Editing a minibinder against an Apea-like HEPN domain-containing protein

The target, an Apea-like HEPN domain-containing protein from Pseudomonadota: MPWTLGLVEAMGAVELIDRLNLETKNRIILILLDSNFEIALKEFIVHRSDLFPFPKYNDAKIAEIFSKRHLVLNEIKSRVDIPKELIEKAKHYYGLRNKFIHERATVDVTDRDIKNYRAVVAKTLNILFDLNFPKSA

The starting 79-residue binder: MSADEFAREIMRELLSVLFRVARGSISSEEASRELSAVARKIESSPHASEEVRLLYEGVALLAERGEELRRVFSEYRVN

Backbone model:
């Protein structure tokens, strides 16, 4: 699918960056993971008109849902069987990203944070798009 | 163009630069020119978020590491 190519390329970029010897890499990876995830979640809603049909999902409703990450996640969970634990972790790492955006230098983004968020994004995207991203287990 | 569409477009452009640097298909001078063009788009756009600016800064830093990117990319693809 041409529109999913960017999502796959972004996850490949995360893997490439993670292999660099760069002190600030985790912060770069966090933003890239989160940005790719947000794009993917929103594209899923727009593309799956069978799950989010007009007229309920008109332009005004879509704009409302897209205004908050939690609304996007909740709406998708209402239509797709996604493990509750996965949704909770997704909300948790969105919280970390928000802290980093606002506090920058005082937020430590650990290797474990990145490993866990990569897994959350990969697992969620595999469920939503029937993709075969490597899972860490 | 919406803010979501702008962010998607910028991310696509930034990733294209990153992978072409990693593959060795553009020089550091070419990468610098392309990144400057992306920076101008960000600065002139009413849709640019802090998120988009941080992503640009990250990719620009990585592109300065072009030799390391090329080495790591070649090792990753072989293994």

The site was largely helical. Target Leu16, Ile17, Leu20, Ile28, Ile31 and Leu32 formed a nonpolar surface, accompanied by the charged Lys42, Glu43, Arg97 and Arg104. The binder covered it with helices 1, 3 and 4 and a loop. All structures and binding effects described here were computed, and none was measured.

Each round edited the parent, meaning the best binder so far, and only improvements were carried forward.

Round 1 changed Leu54 to Asn in helix 3, where the leucine lay against target Ile31 and Arg104. Predicted binding was greatly reduced. Asparagine touched only Ile31, and binder Leu61 lost target Leu22. The short polar side chain probably could not span this patch.

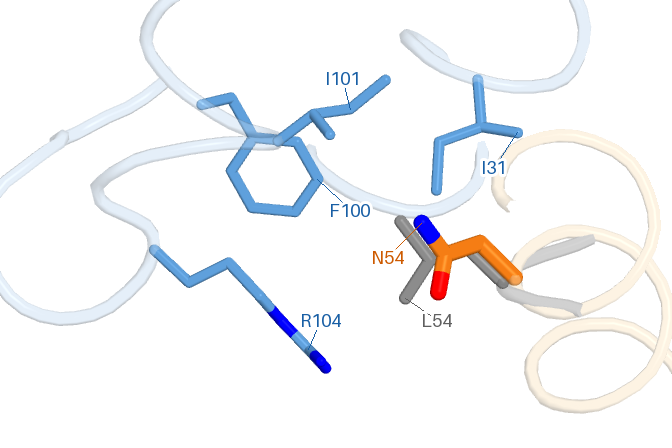
Leu54 to Asn near target Ile31 and Arg104, with the old side chain gray, the new one orange and target residues blue. In every panel, a dashed line is a polar contact in that particular model; the description keeps to bonds found in a majority of the models.

Round 2 changed Val72 to Asp in helix 4, where valine nestled among target Leu16, Arg19 and Leu20. The edit was expected to reduce affinity sharply. The binder could no longer be placed reliably, perhaps because burying a charge against leucines is costly.

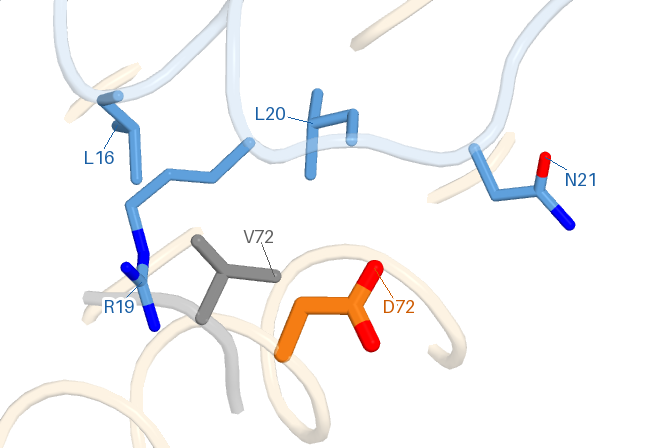
Val72 to Asp near target Leu16, Arg19 and Leu20.

Round 3 changed Leu15 to Ile in helix 1, at a contact with target Ala10. Predicted binding improved, and this became the parent. Isoleucine kept Ala10 and added target Glu9 and Leu32, while binder Leu18, Phe19 and Arg65 gained target Ile17, Gly12 and Leu22, respectively. Moving the side-chain branch apparently seated the helix more snugly.

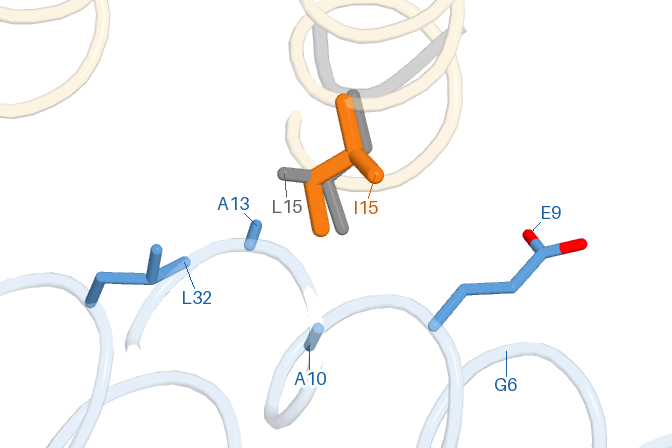
Leu15 to Ile near target Glu9, Ala10 and Leu32.

Round 4 combined Leu18 to Trp, Leu55 to Phe and Glu68 to Asp. Leu18 had touched target Ile17, and Leu55 target Ile31 and Leu32. Glu68 had rested on target Leu20 and hydrogen-bonded to the backbone of target Asn21. Predicted binding was greatly reduced, and no dependable bound arrangement emerged. Crowding by the rings or the shorter reach of aspartate could have been responsible.

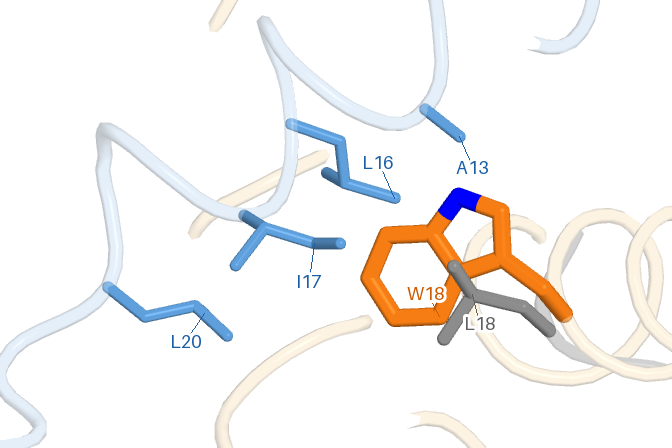
Leu18 to Trp, overlaid on the parent's pose, near target Leu16 and Ile17.

Round 5 combined Ala22 to Trp, Leu61 to Glu and Leu62 to Val. Ala22 had grazed target Leu16, Leu61 had met target Leu22, and Leu62 target Ile17 and Ile28. Predicted binding was essentially unchanged, so the parent stayed. Trp22 covered target Ala13, Leu16 and Ile17, Glu61 hydrogen-bonded to target Thr24, and Val62 added target Leu20. Packing lost by binder Leu18 and Leu69 may have offset these gains.

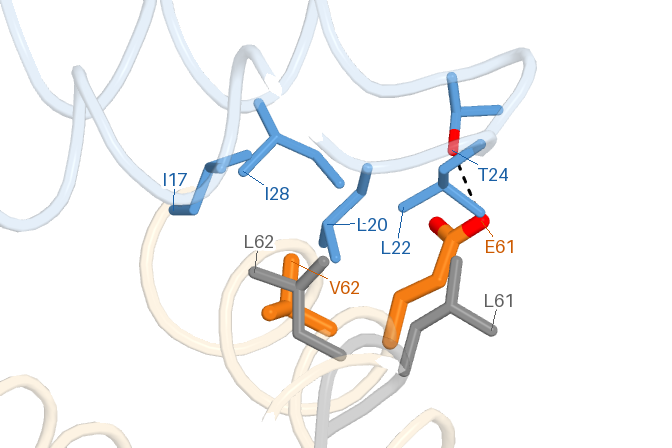
Leu62 to Val and Leu61 to Glu near target Ile17, Thr24 and Ile28.

Round 6 changed Asp4 to Glu in helix 1, where aspartate formed a salt bridge with target Lys42 close to the like-charged target Glu38. Predicted binding was reduced. Glutamate kept the bridge, avoided Glu38 and reached target Phe66, so the contacts did not explain the loss.

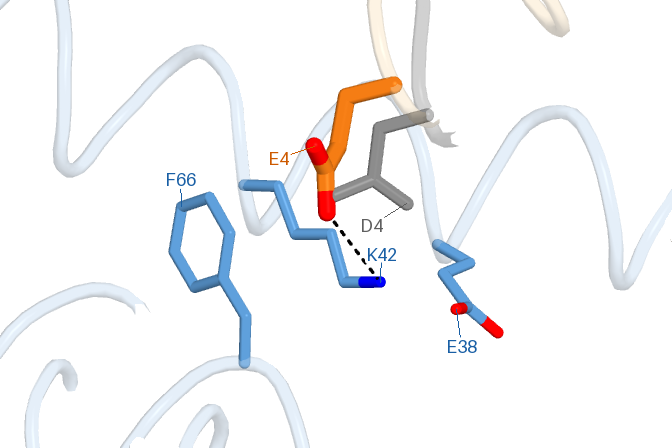
Asp4 to Glu near target Glu38, Lys42 and Phe66.

Round 7 changed Met11 to Ile in helix 1, where methionine lay among target Leu32, Ser35, Asn36 and Ile39. This was expected to reduce affinity. Isoleucine only skimmed the patch, suggesting that it took a long, flexible chain to fill it.

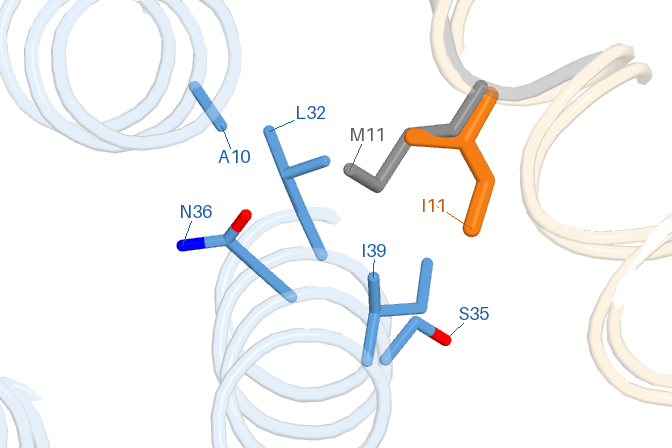
Met11 to Ile near target Leu32, Ser35, Asn36 and Ile39.

Round 8 combined Ala22 to Phe, Glu50 to Met and Leu54 to Phe. Ala22 had brushed target Leu16, Glu50 had touched target Ile101 and paired with target Arg104, and Leu54 had leaned on that arginine. Together they greatly reduced predicted binding. Both rings found packing partners, but the Arg104 salt bridge vanished and binder Met11 lost target Leu32 and Asn36. The added bulk may have shifted the binder, though no single edit could be blamed.

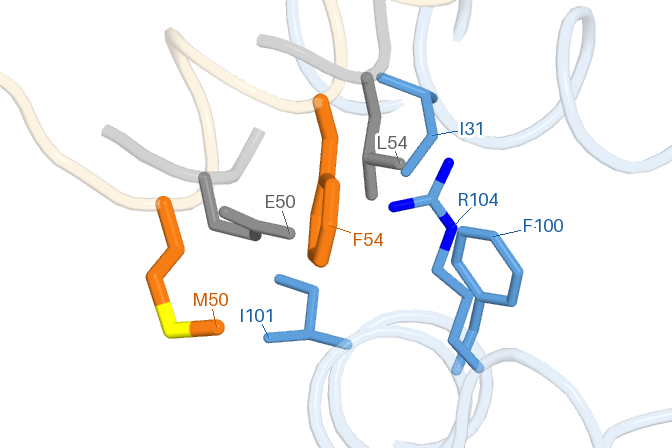
Leu54 to Phe and Glu50 to Met near target Ile101 and Arg104.

Round 9 changed Leu61 to Met in helix 3, at its contact with target Leu22. This left predicted binding about unchanged. Methionine only grazed target Leu22 and Thr24, so close packing here probably mattered little.

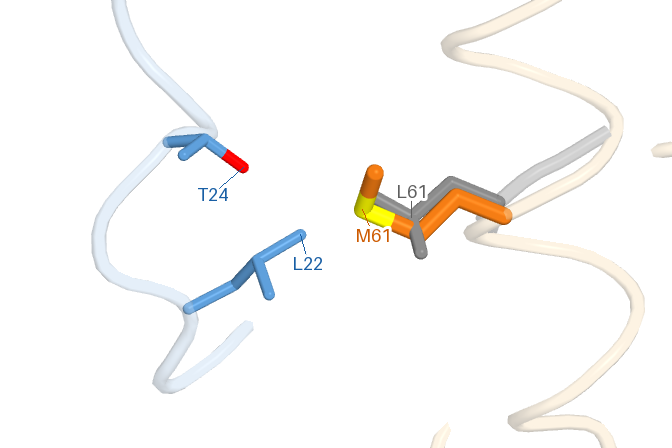
Leu61 to Met near target Leu22 and Thr24.

Round 10 changed Phe19 to Leu in helix 1, where the ring covered target Gly12, Ala13 and Leu16. Predicted binding was reduced. Leucine touched target Glu9 instead, and contacts elsewhere were both gained and lost. A broad ring probably suited the shallow surface over glycine and alanine better.

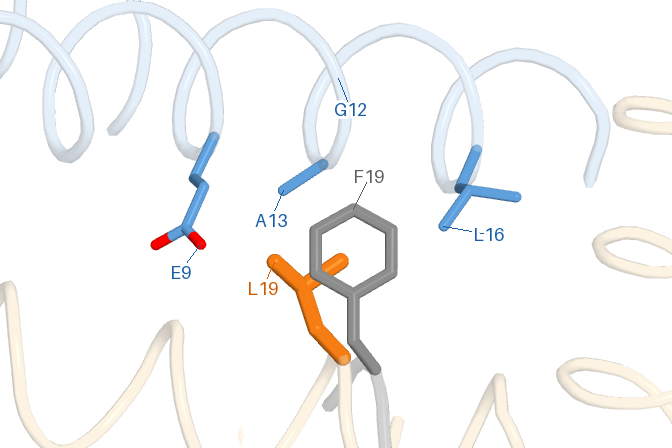
Phe19 to Leu near target Glu9, Gly12, Ala13 and Leu16.

Round 11 changed Ala22 to Val in helix 1, where alanine just reached target Leu16. The edit was expected to reduce affinity greatly. Valine pressed against Leu16, but binder Phe19 lost target Gly12. Since tryptophan had been tolerated here alongside other edits, branching next to the backbone was a likelier cause than size.

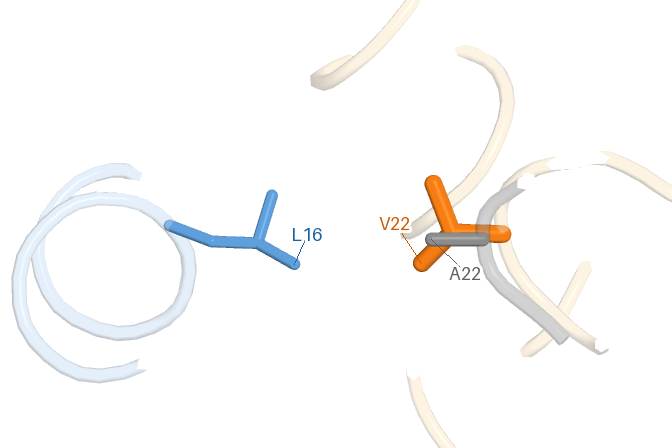
Ala22 to Val near target Leu16.

Round 12 combined Arg8 to Leu, Glu51 to Arg and Phe73 to Asp. Arg8 had touched target Ile39 and paired with target Glu43, Glu51 had bonded to target Ser35 and Arg97, and Phe73 had met target Leu16. Predicted binding was sharply reduced. Leu8 lost the salt bridge, Arg51 paired with target Glu38 but faced the positive Arg97, and Asp73 scarcely reached Leu16. Any of these might have contributed.

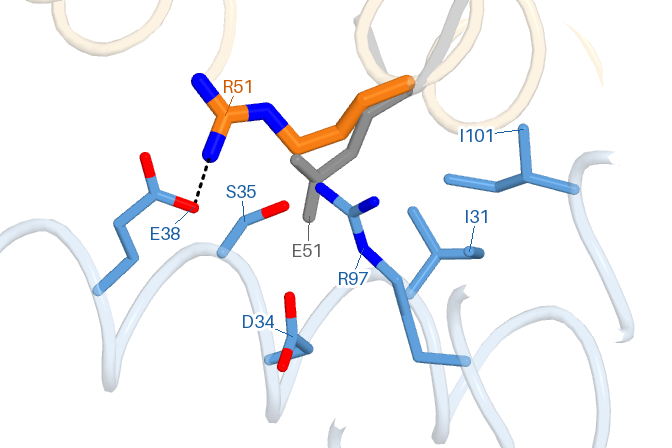
Glu51 to Arg near target Ser35, Glu38 and Arg97.

Round 13 changed Phe19 to His, again over target Gly12, Ala13 and Leu16. This greatly reduced predicted binding. Histidine kept Ala13 and hydrogen-bonded to the backbone of target Glu9, but left Gly12 and Leu16. The polar bond apparently could not replace broad nonpolar coverage.

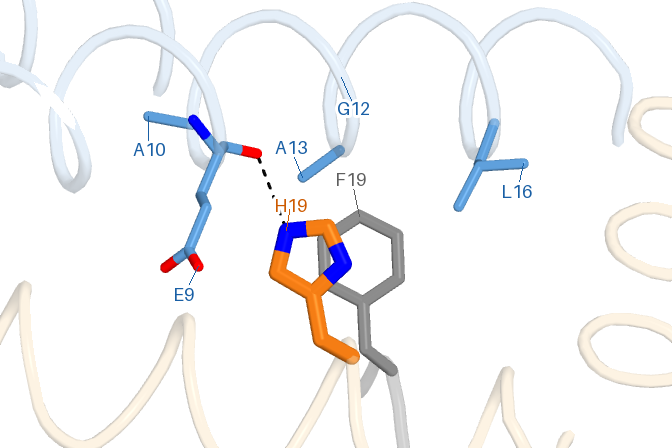
Phe19 to His near target Glu9, Gly12, Ala13 and Leu16.

Round 14 changed Arg65 to His in the loop, where arginine hydrogen-bonded to the backbone of target Asn21 and touched target Leu22. The edit was expected to enhance affinity and was kept. Histidine retained Leu22 without the hydrogen bond, and binder Leu54 gained target Ile101. A compact ring may have been less costly to hold in place than a flexible arginine.

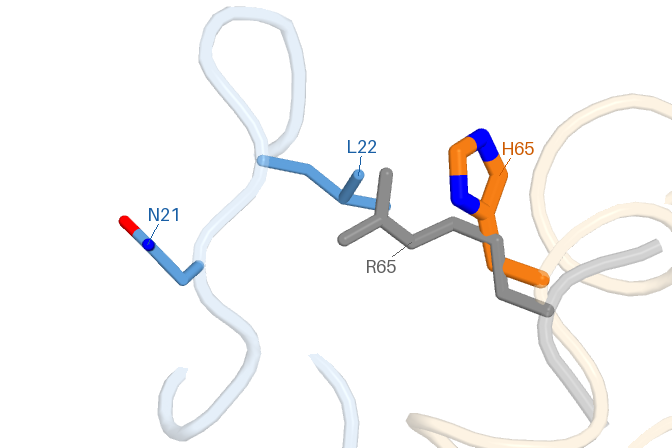
Arg65 to His near target Asn21 and Leu22.

Round 15 changed Leu54 to Gln, where leucine now touched target Ile31, Phe100, Ile101 and Arg104. Predicted binding was roughly unchanged, and leucine stayed. Glutamine kept Ile31 and Arg104 and hydrogen-bonded to the Ile101 backbone. Its extra length may explain why it fared better than asparagine, although the parents differed.

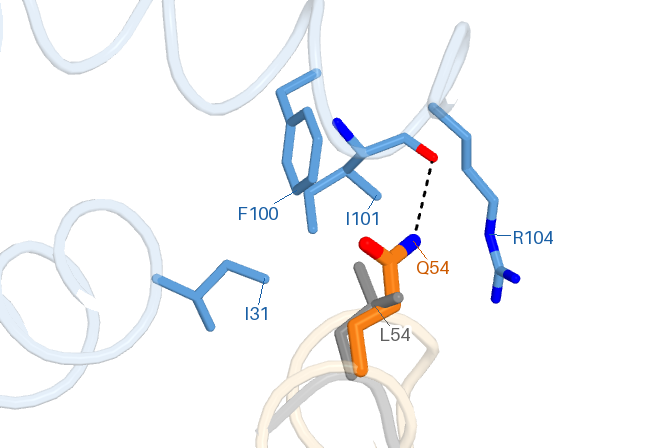
Leu54 to Gln near target Ile31, Ile101 and Arg104.

Round 16 combined Glu50 to Gln, Phe73 to Tyr and Arg77 to Met. Glu50 had engaged target Ile101 and Arg104, Phe73 had touched target Leu16, and Arg77 had lacked a consistent partner. Predicted binding improved, and all three entered the parent. Gln50 kept Ile101 without the salt bridge, Tyr73 only brushed Leu16, and Met77 settled against target Glu15 and Leu16. That new packing may have outweighed the losses, but no edit was tested alone.

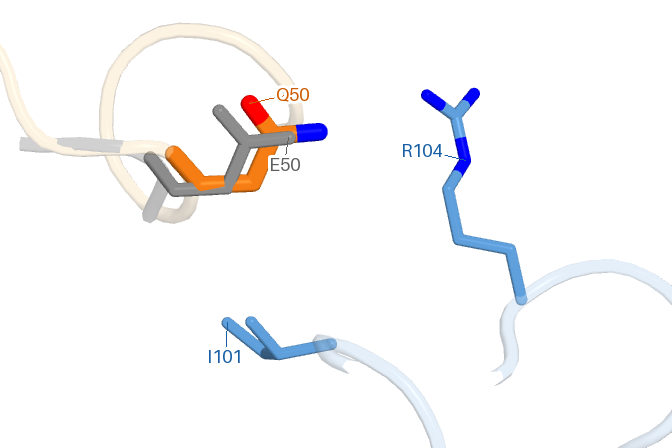
Glu50 to Gln near target Ile101 and Arg104.

Round 17 changed Phe19 to Ile, removing the ring from target Gly12, Ala13 and Leu16. This was expected to reduce affinity. Isoleucine made only glancing contact with Ala13 and Leu16, and binder Leu54 lost target Ile31. Once more, a smaller side chain seemed unable to cover the patch.

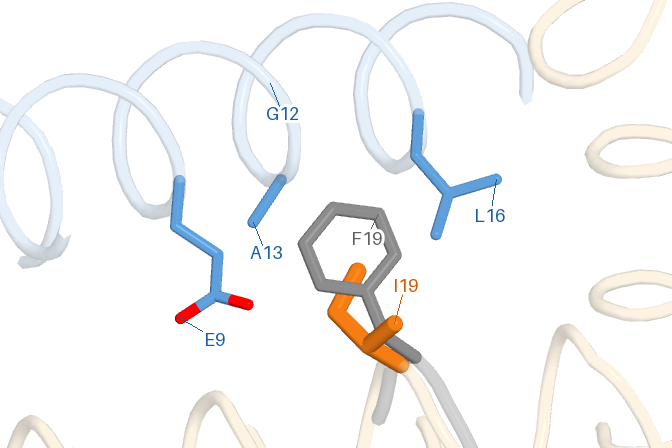
Phe19 to Ile near target Gly12, Ala13 and Leu16.

The best design came from round 16 and carried Leu15 to Ile, Glu50 to Gln, Arg65 to His, Phe73 to Tyr and Arg77 to Met. Its predicted binding was greatly improved over the start, and its interface was modelled with confidence.

Its sequence: MSADEFAREIMRELISVLFRVARGSISSEEASRELSAVARKIESSPHASQEVRLLYEGVALLAEHGEELRRVYSEYMVN

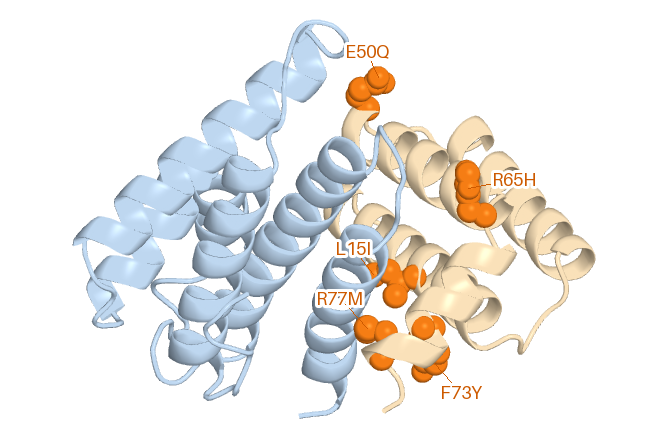
The final complex, with the target pale blue, the binder pale orange and side chains that differ from the start as orange spheres.

The predictions favored a closely fitted nonpolar face on the binder. In helix 1, that meant a long methionine at 11, isoleucine at 15 and a phenyl ring at 19. Position 54 needed reach, supplied by leucine or glutamine, whereas 61 was more tolerant. Binder Leu55, Leu62, Leu69 and Val72 covered the target's leucines and isoleucines, while binder Asp4, Arg8, Glu51 and Glu57 paired with target Lys42, Glu43, Arg97 and Arg104, respectively. Histidine was favored at binder position 65, as were Gln50, Tyr73 and Met77 as a group.

The predictions argued against glutamate at binder position 4, isoleucine at 11, smaller or polar residues at 19, valine at 22, asparagine at 54 and aspartate at 72. Combinations that introduced extra aromatic bulk brought no predicted gain, suggesting that fit mattered more to this target than added contact.